Nanobody substitutions against a YCII-related domain-containing protein

The target was a YCII-related domain-containing protein: MSTYCVEYVYDDRDDRRSEVRPEHREFLKGLLARDVLLASGPWVGPPSPEPAGGAAAGALLVLRGDSPEGVLAVLDQDPFRREGLVTERVVRRWDPVIGPWS

The starting nanobody, numbered sequentially along its chain: QVQLQESGGGLVQPGGSLRLSCAASGFTVSKATMYWVRQAPEKGLEWVSTIIPGSGITYYKDSVKGRFTVSRDNAKNTLYLQMNSLKPEDAAQYYCAAGVLTGDIERRYRGQGTQVTVSS

A model of the two together, with the target as the first chain:
């Protein structure tokens, strides 16, 4: 069992994402209760330095899993994913050497 | 390269049925999350159904549950949407979409769509 960081990149339907957010949060709370999700939250503001064309909204999710494919399959149940609000997901194995999840 | 091509749309009366097909190339449908989404005039994209890789567990928007069935034929590398008991509110351009993982990045791909028209 390893730890994975997953970045969501959202499309431009900010209003629809707001409508779906309660269901999205309930899904994530379920993962948190089962010790599958460690943390989740949206990016606040653009990256620094900001890309020339701007930056899409997104989020960071931190989960336990056995493979990148397995983590992505779990997250396929996310209402944001099922609604097609997520255009890309970047998945990387992460070793939390220092912190509460080490 | 990833390609998705939908077919099977058409004109149907309320209560009728249609089966949409999505021929995929450049990836294996059983290893990708496959989606049906739709877009009615002056509306945004609306998720309809998902089939997840491997296990093939399916999910449906509440308004189509019990009427629509998503499936795949791994030998033909093709995704299907069986639509029964069609209603006027189901009329839309229907798109097949896939989440395809390459390296660390899963990207969403979408086909050109096929039109479903429901009229009395």
């Amino acid at each position: 069992m390893s730890t994975y960081c997953v970045e969501y990149v959202y499309d431009d339907r900010d209003d629809r994402r707001s409508e779906v957010r309660p269901e999205h949060r309930e899904f994530l709370k379920g993962l948190l209760a089962r010790d599958v999700l460690l943390a989740s939250g949206p990016w606040v503001g653009p990256p620094s330095p900001e890309p020339a064309g701007g930056a899409a909204a997104g989020a960071l999710l931190v989960l336990r899993g056995d493979s990148p494919e397995g983590v992505l399959a779990v997250l396929d149940q996310d209402p944001f994913r099922r609604e097609g609000l997520v255009t890309e997901r970047v998945v990387r194995r992460w070793d939390p050497v220092i912190g509460p999840w080490s | 390269q990833v390609q998705l091509q939908e077919s099977g749309g058409g004109l149907v009366q309320p209560g009728g049925s249609l089966r949409l097909s999505c021929a995929a190339s450049g990836f294996t449908v059983s290893k990708a999350t496959m989606y049906w989404v739709r877009q009615a005039p002056e509306k945004g994209l609306e998720w309809v159904s998902t089939i997840i890789p491997g296990s093939g567990i399916t999910y449906y928007k509440d308004s189509v549950k019990g009427r629509f069935t998503v499936s795949r034929d791994n030998a033909k590398n093709t995704l299907y949407l069986q639509m029964n008991s069609l209603k006027p509110e189901d009329a839309a351009q229907y798109y097949c979409a896939a989440g395809v993982l390459t390296g660390d990045i899963e990207r969403r791909y979408r086909g050109q769509g096929t039109q479903v028209t429901v009229s009395s």

Every structure and outcome here was a computed prediction, not a laboratory measurement.

The first mutant carried E106T in CDR3, and its predicted affinity trailed that of the starting design, which remained the template. Threonine shortened the side chain and removed a negative charge, but neither design could be placed reliably on the target, so no contact explained the decline.

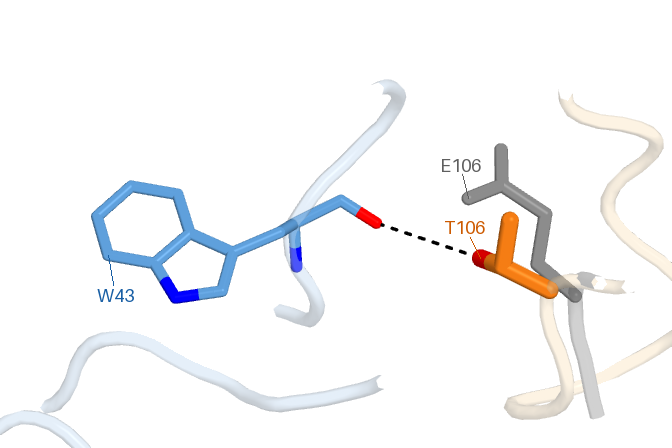
E106T near target W43, with the old binder laid onto the new pose (old side chain gray, new orange, target residues blue). Only one of the repeated predictions is pictured each time, with dashes for its possible hydrogen bonds; the text counts only contacts that most of the models share.

With Y35Q in CDR1, predicted binding improved greatly. The nanobody now had a well-defined pose, in which Q35 grazed target D76, R81 and R82. A flexible amide may have suited this charged patch better than a bulky ring, though such light contact hardly explained the size of the gain. This mutant became the template.

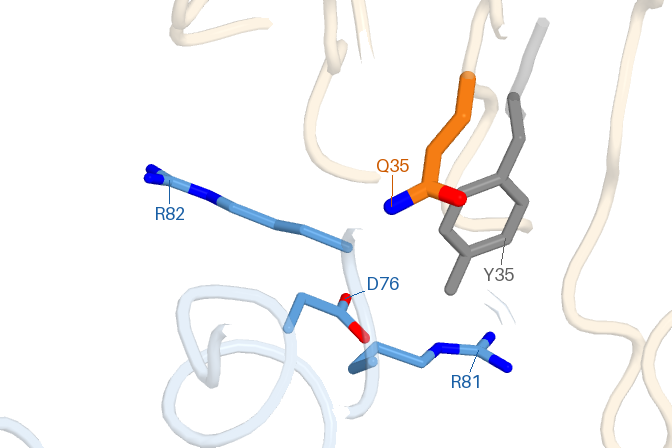
Y35Q beside target D76, R81 and R82.

Q35V with D104L, compared with the template, was predicted to reduce affinity sharply. V35 lost glutamine's light contacts. In CDR3, L104 kept the backbone hydrogen bond to target V91 and still lay against target R92, but gave up aspartate's salt bridge to that arginine. Either substitution could have been responsible.

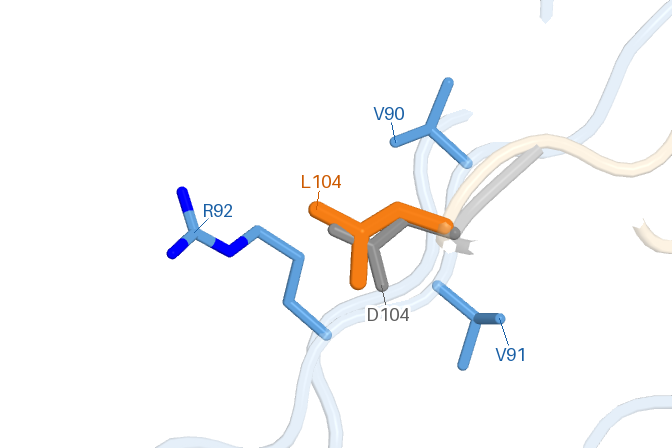
D104L beside target V90, V91 and R92.

Given R107D and R108E in CDR3, the mutant was expected to fall far short of the template in binding. Binder R107 had formed a salt bridge with target E88, while R108 had rested on target G84 and T87, bonding backbone to backbone with the latter. No reliable pose remained. An aspartate facing E88 may have been repelled, but the two charge reversals were not separated.

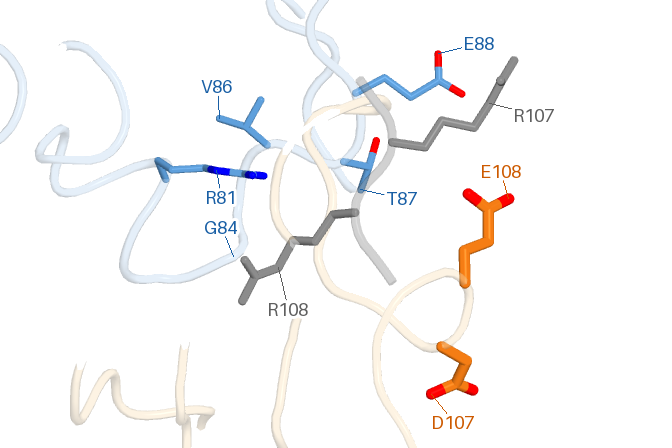
R107D and R108E laid onto the earlier pose, with target R81, G84, V86, T87 and E88.

The predicted affinity conferred by I52L in CDR2 trailed that of the template. Isoleucine had brushed target A73, D76 and Q77. Leucine settled against D76, and binder I105 gained contact with target E88. These added contacts did not explain the setback.

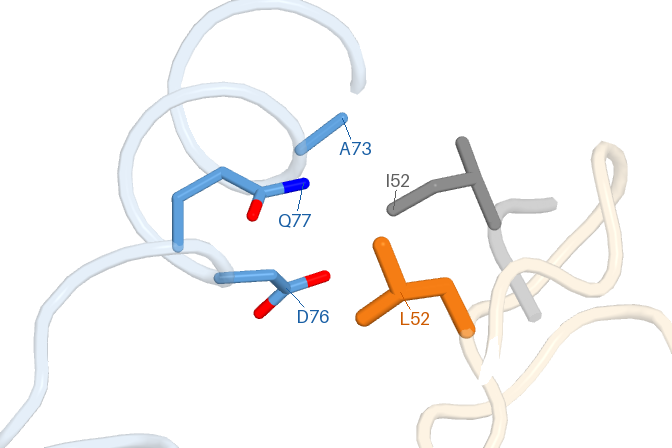
I52L beside target A73, D76 and Q77.

With E106S, modelled binding suffered badly. In the template, E106 formed salt bridges with target R81 and R89, paired its backbone with R89 and lay against target L72, despite sitting near the like-charged target D76. The serine mutant had no dependable pose, plausibly because a short, neutral side chain could not hold the two arginines.

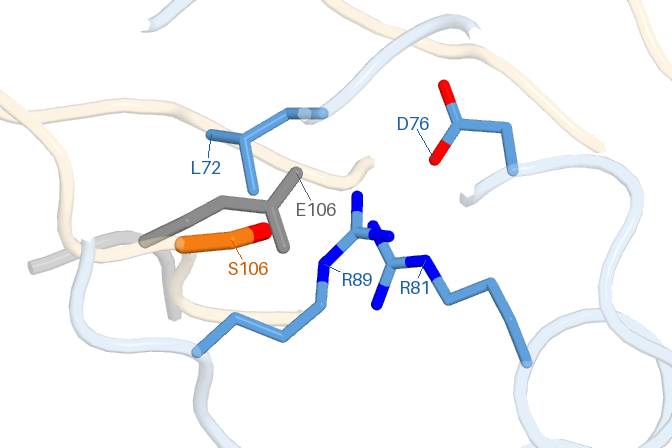
E106S laid onto the earlier pose, with target L72, D76, R81 and R89.

R108F, compared with the template, was predicted to reduce affinity. Phenylalanine removed a positive charge from beside target R81, leaned on that residue and kept the backbone bond to target T87. However, it lost the packing against target G84 and T87, which may have mattered more than any relief from repulsion.

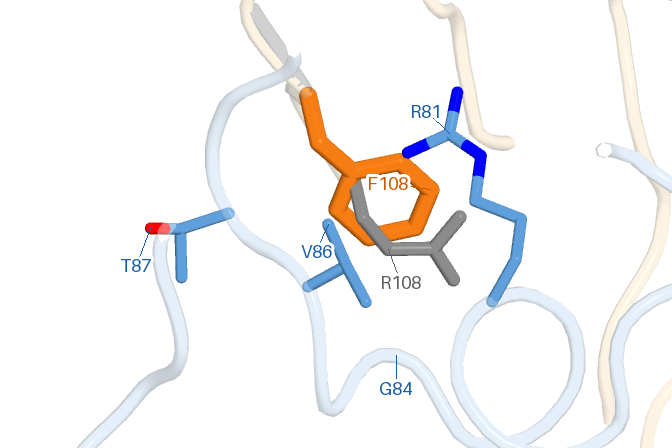
R108F beside target R81, G84, V86 and T87.

Given Q35Y and I105V, the mutant was expected to fall short of the template in binding. Where glutamine had made only glancing contact, the restored tyrosine hydrogen-bonded to target D76 and R81 and pressed against R81. In CDR3, V105 rested on target V90, as isoleucine had. The contacts did not account for the decline, and neither substitution could be blamed alone.

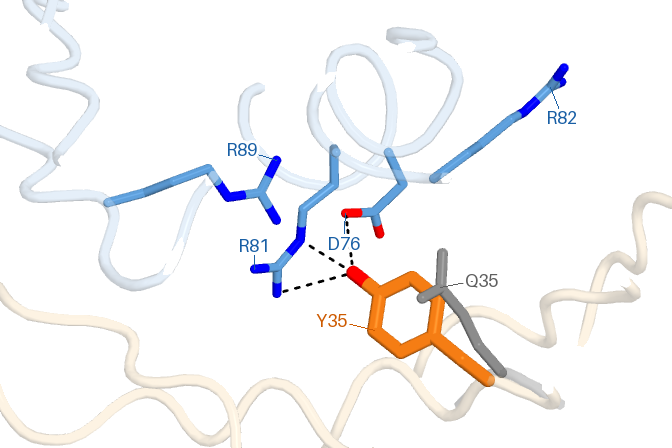
Q35Y beside target D76, R81, R82 and R89.

The computed affinity conferred by Y59W in CDR2 trailed that of the template. Both aromatic side chains lay against target Q77. The larger ring found no new partner, and the contacts offered no clear reason for the loss.

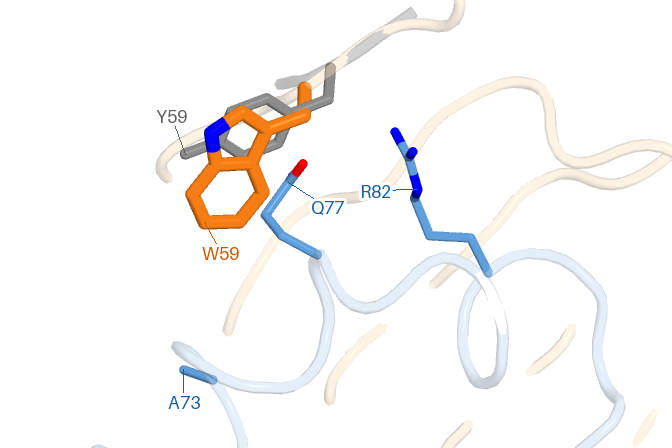
Y59W beside target A73, Q77 and R82.

When E106T was tried again, now on the Q35 template, predicted binding suffered severely. Glutamate's salt bridges to target R81 and R89 gave way to an uncertain pose. Like serine, threonine presumably lacked the reach and charge to engage them.

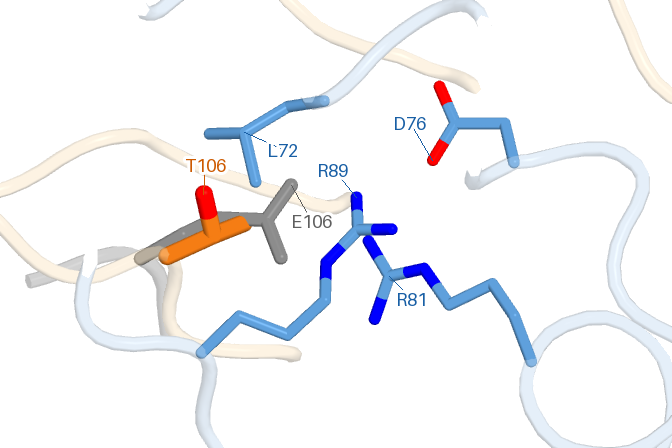
E106T laid onto the earlier pose, with target L72, D76, R81 and R89.

L101H in CDR3, compared with the template, was predicted to reduce affinity greatly. Leucine had nestled against target E69 and L72 on a helix, whereas the mutant could not be placed with confidence. A polar ring was probably a poor replacement for the hydrophobic contact between two leucines.

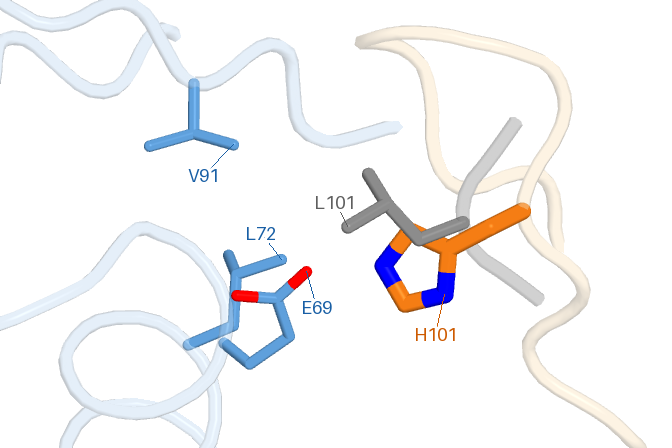
L101H laid onto the earlier pose, with target E69, L72 and V91.

Given E106W, the mutant was expected to bind far more weakly than the template. A large, neutral ring replaced the carboxylate that had bridged target R81 and R89, and no clear pose emerged. Since small and large replacements both fared badly, the missing charge was a likely shared cause.

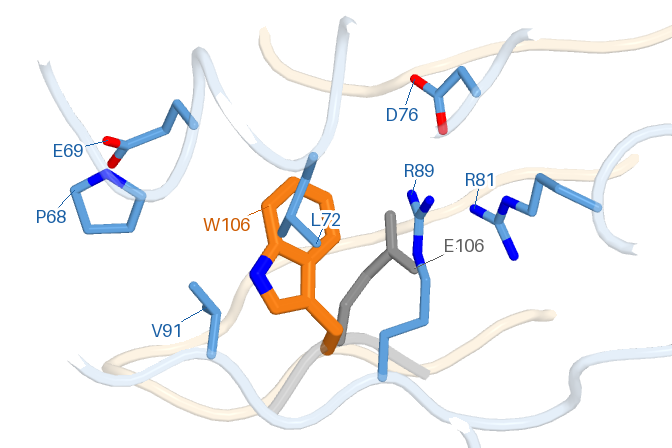
E106W laid onto the earlier pose, with target residues including L72, D76, R81 and R89.

The predicted affinity conferred by T33R in CDR1 trailed far behind the template's. Threonine had touched target D76 and hydrogen-bonded to it. Arginine can pair with aspartate, yet this mutant had no settled pose. The long side chain may have been crowded, or repelled by target R81 and R89 nearby.

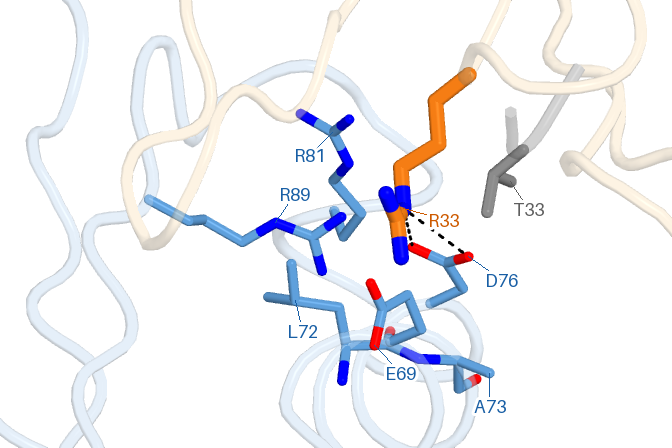
T33R laid onto the earlier pose, with target residues including D76, R81 and R89.

With I52L and G99D together, modelled binding improved greatly. In CDR3, glycine had scarcely reached target R81, whereas D99 formed a salt bridge with it. L52, much like isoleucine, only skimmed target D76 and Q77. The surrounding interface also shifted: binder W47 met target E83, binder T50 hydrogen-bonded to the backbone of target R82, binder Y59 moved from target Q77 to R82, and binder T33 let go of target D76. Because I52L alone had been unfavorable on the same template, the gain appeared to depend on G99D, although the two might have cooperated. Both were carried into the new template.

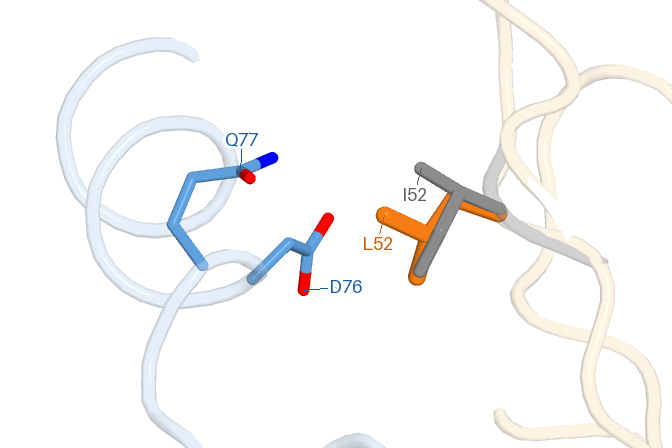
I52L beside target D76 and Q77, with the old binder laid onto the new pose.

I105R, compared with this template, was predicted to leave affinity about the same. Isoleucine had rested on target E88 and V90. Arginine kept the V90 contact and formed a salt bridge with E88, perhaps an even trade of packing for charge pairing. The template retained I105.

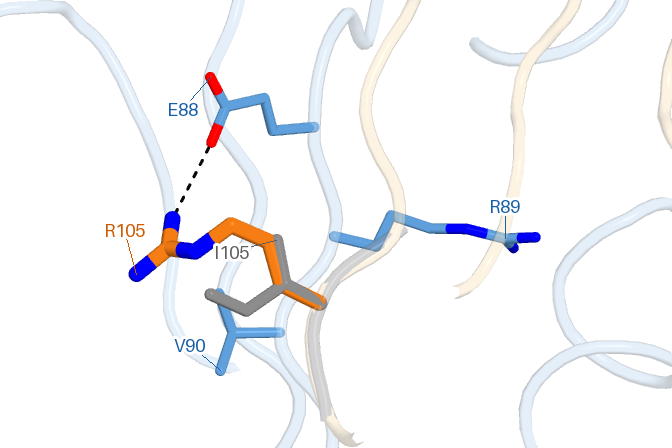
I105R beside target E88, R89 and V90.

Given E106D, the mutant was expected to fall far short of the template in binding. Aspartate kept the salt bridges to target R81 and R89 and the backbone bond to R89, and added contact with target L72. Binder L101 regained target E69, while binder R108 lost a hydrogen bond to the backbone of target V86. These modest changes did not fully explain so large a drop, though the shorter side chain may have strained the loop in reaching its partners.

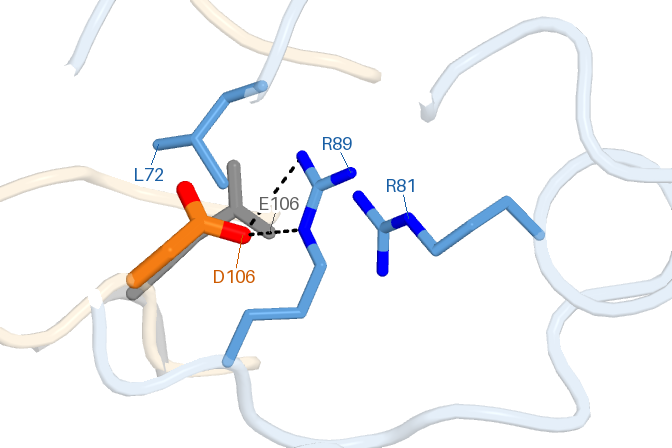
E106D beside target L72, R81 and R89.

The predicted affinity conferred by D104L alone exceeded that of the template. Both residues paired their backbone with target V91 and lay against target R92, but in this template aspartate had no salt bridge to lose. Leucine may have better suited the nonpolar stem of R92, and binder R107 also gained packing against target E88. The earlier loss with Q35V and D104L could therefore have reflected the valine or the different template. D104L was kept.

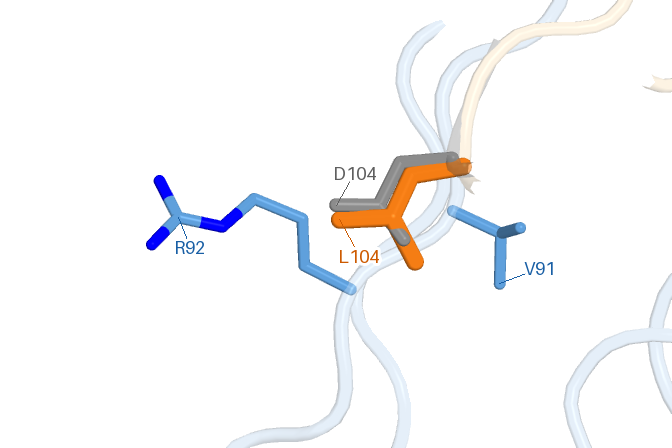
D104L beside target V91 and R92.

The best design combined Y35Q, I52L, G99D and D104L. It had a confidently modelled interface and was predicted to bind far better than the start.

Its sequence: QVQLQESGGGLVQPGGSLRLSCAASGFTVSKATMQWVRQAPEKGLEWVSTILPGSGITYYKDSVKGRFTVSRDNAKNTLYLQMNSLKPEDAAQYYCAADVLTGLIERRYRGQGTQVTVSS

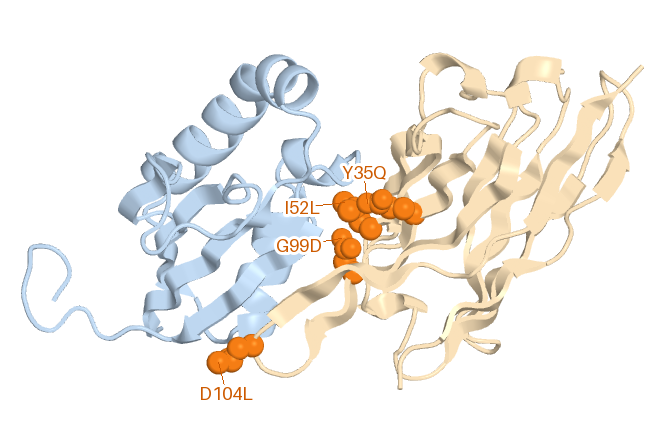
The final complex, with the target pale blue, the binder pale orange and side chains that differ from the start as orange spheres.

Overall, the predictions favored a CDR3 running along the target strand from T87 to R92, held by backbone hydrogen bonds from binder positions 104, 106 and 108. They also favored acidic side chains facing the target's arginines: binder D99 against R81, and binder E106 against both R81 and R89. Position 106 seemed to need glutamate's length as well as its charge. Around this core, the preferred binder set L101 on target L72, L104 on target R92 (in the D99 template), R107 beside target E88 and R108 against target G84 and T87. Binder position 105 accepted isoleucine or arginine. Outside CDR3, glutamine was preferred at binder position 35, binder T33 hydrogen-bonded to target R81, and binder W47, T50 and Y59 gathered around target R82 and E83.

The predictions argued against replacing binder E106, reversing both charges at 107 and 108, or introducing H101, R33, W59 or F108. They did not consistently reward extra contacts, and a substitution that appeared in a weaker mutant could still be worth retesting in another combination.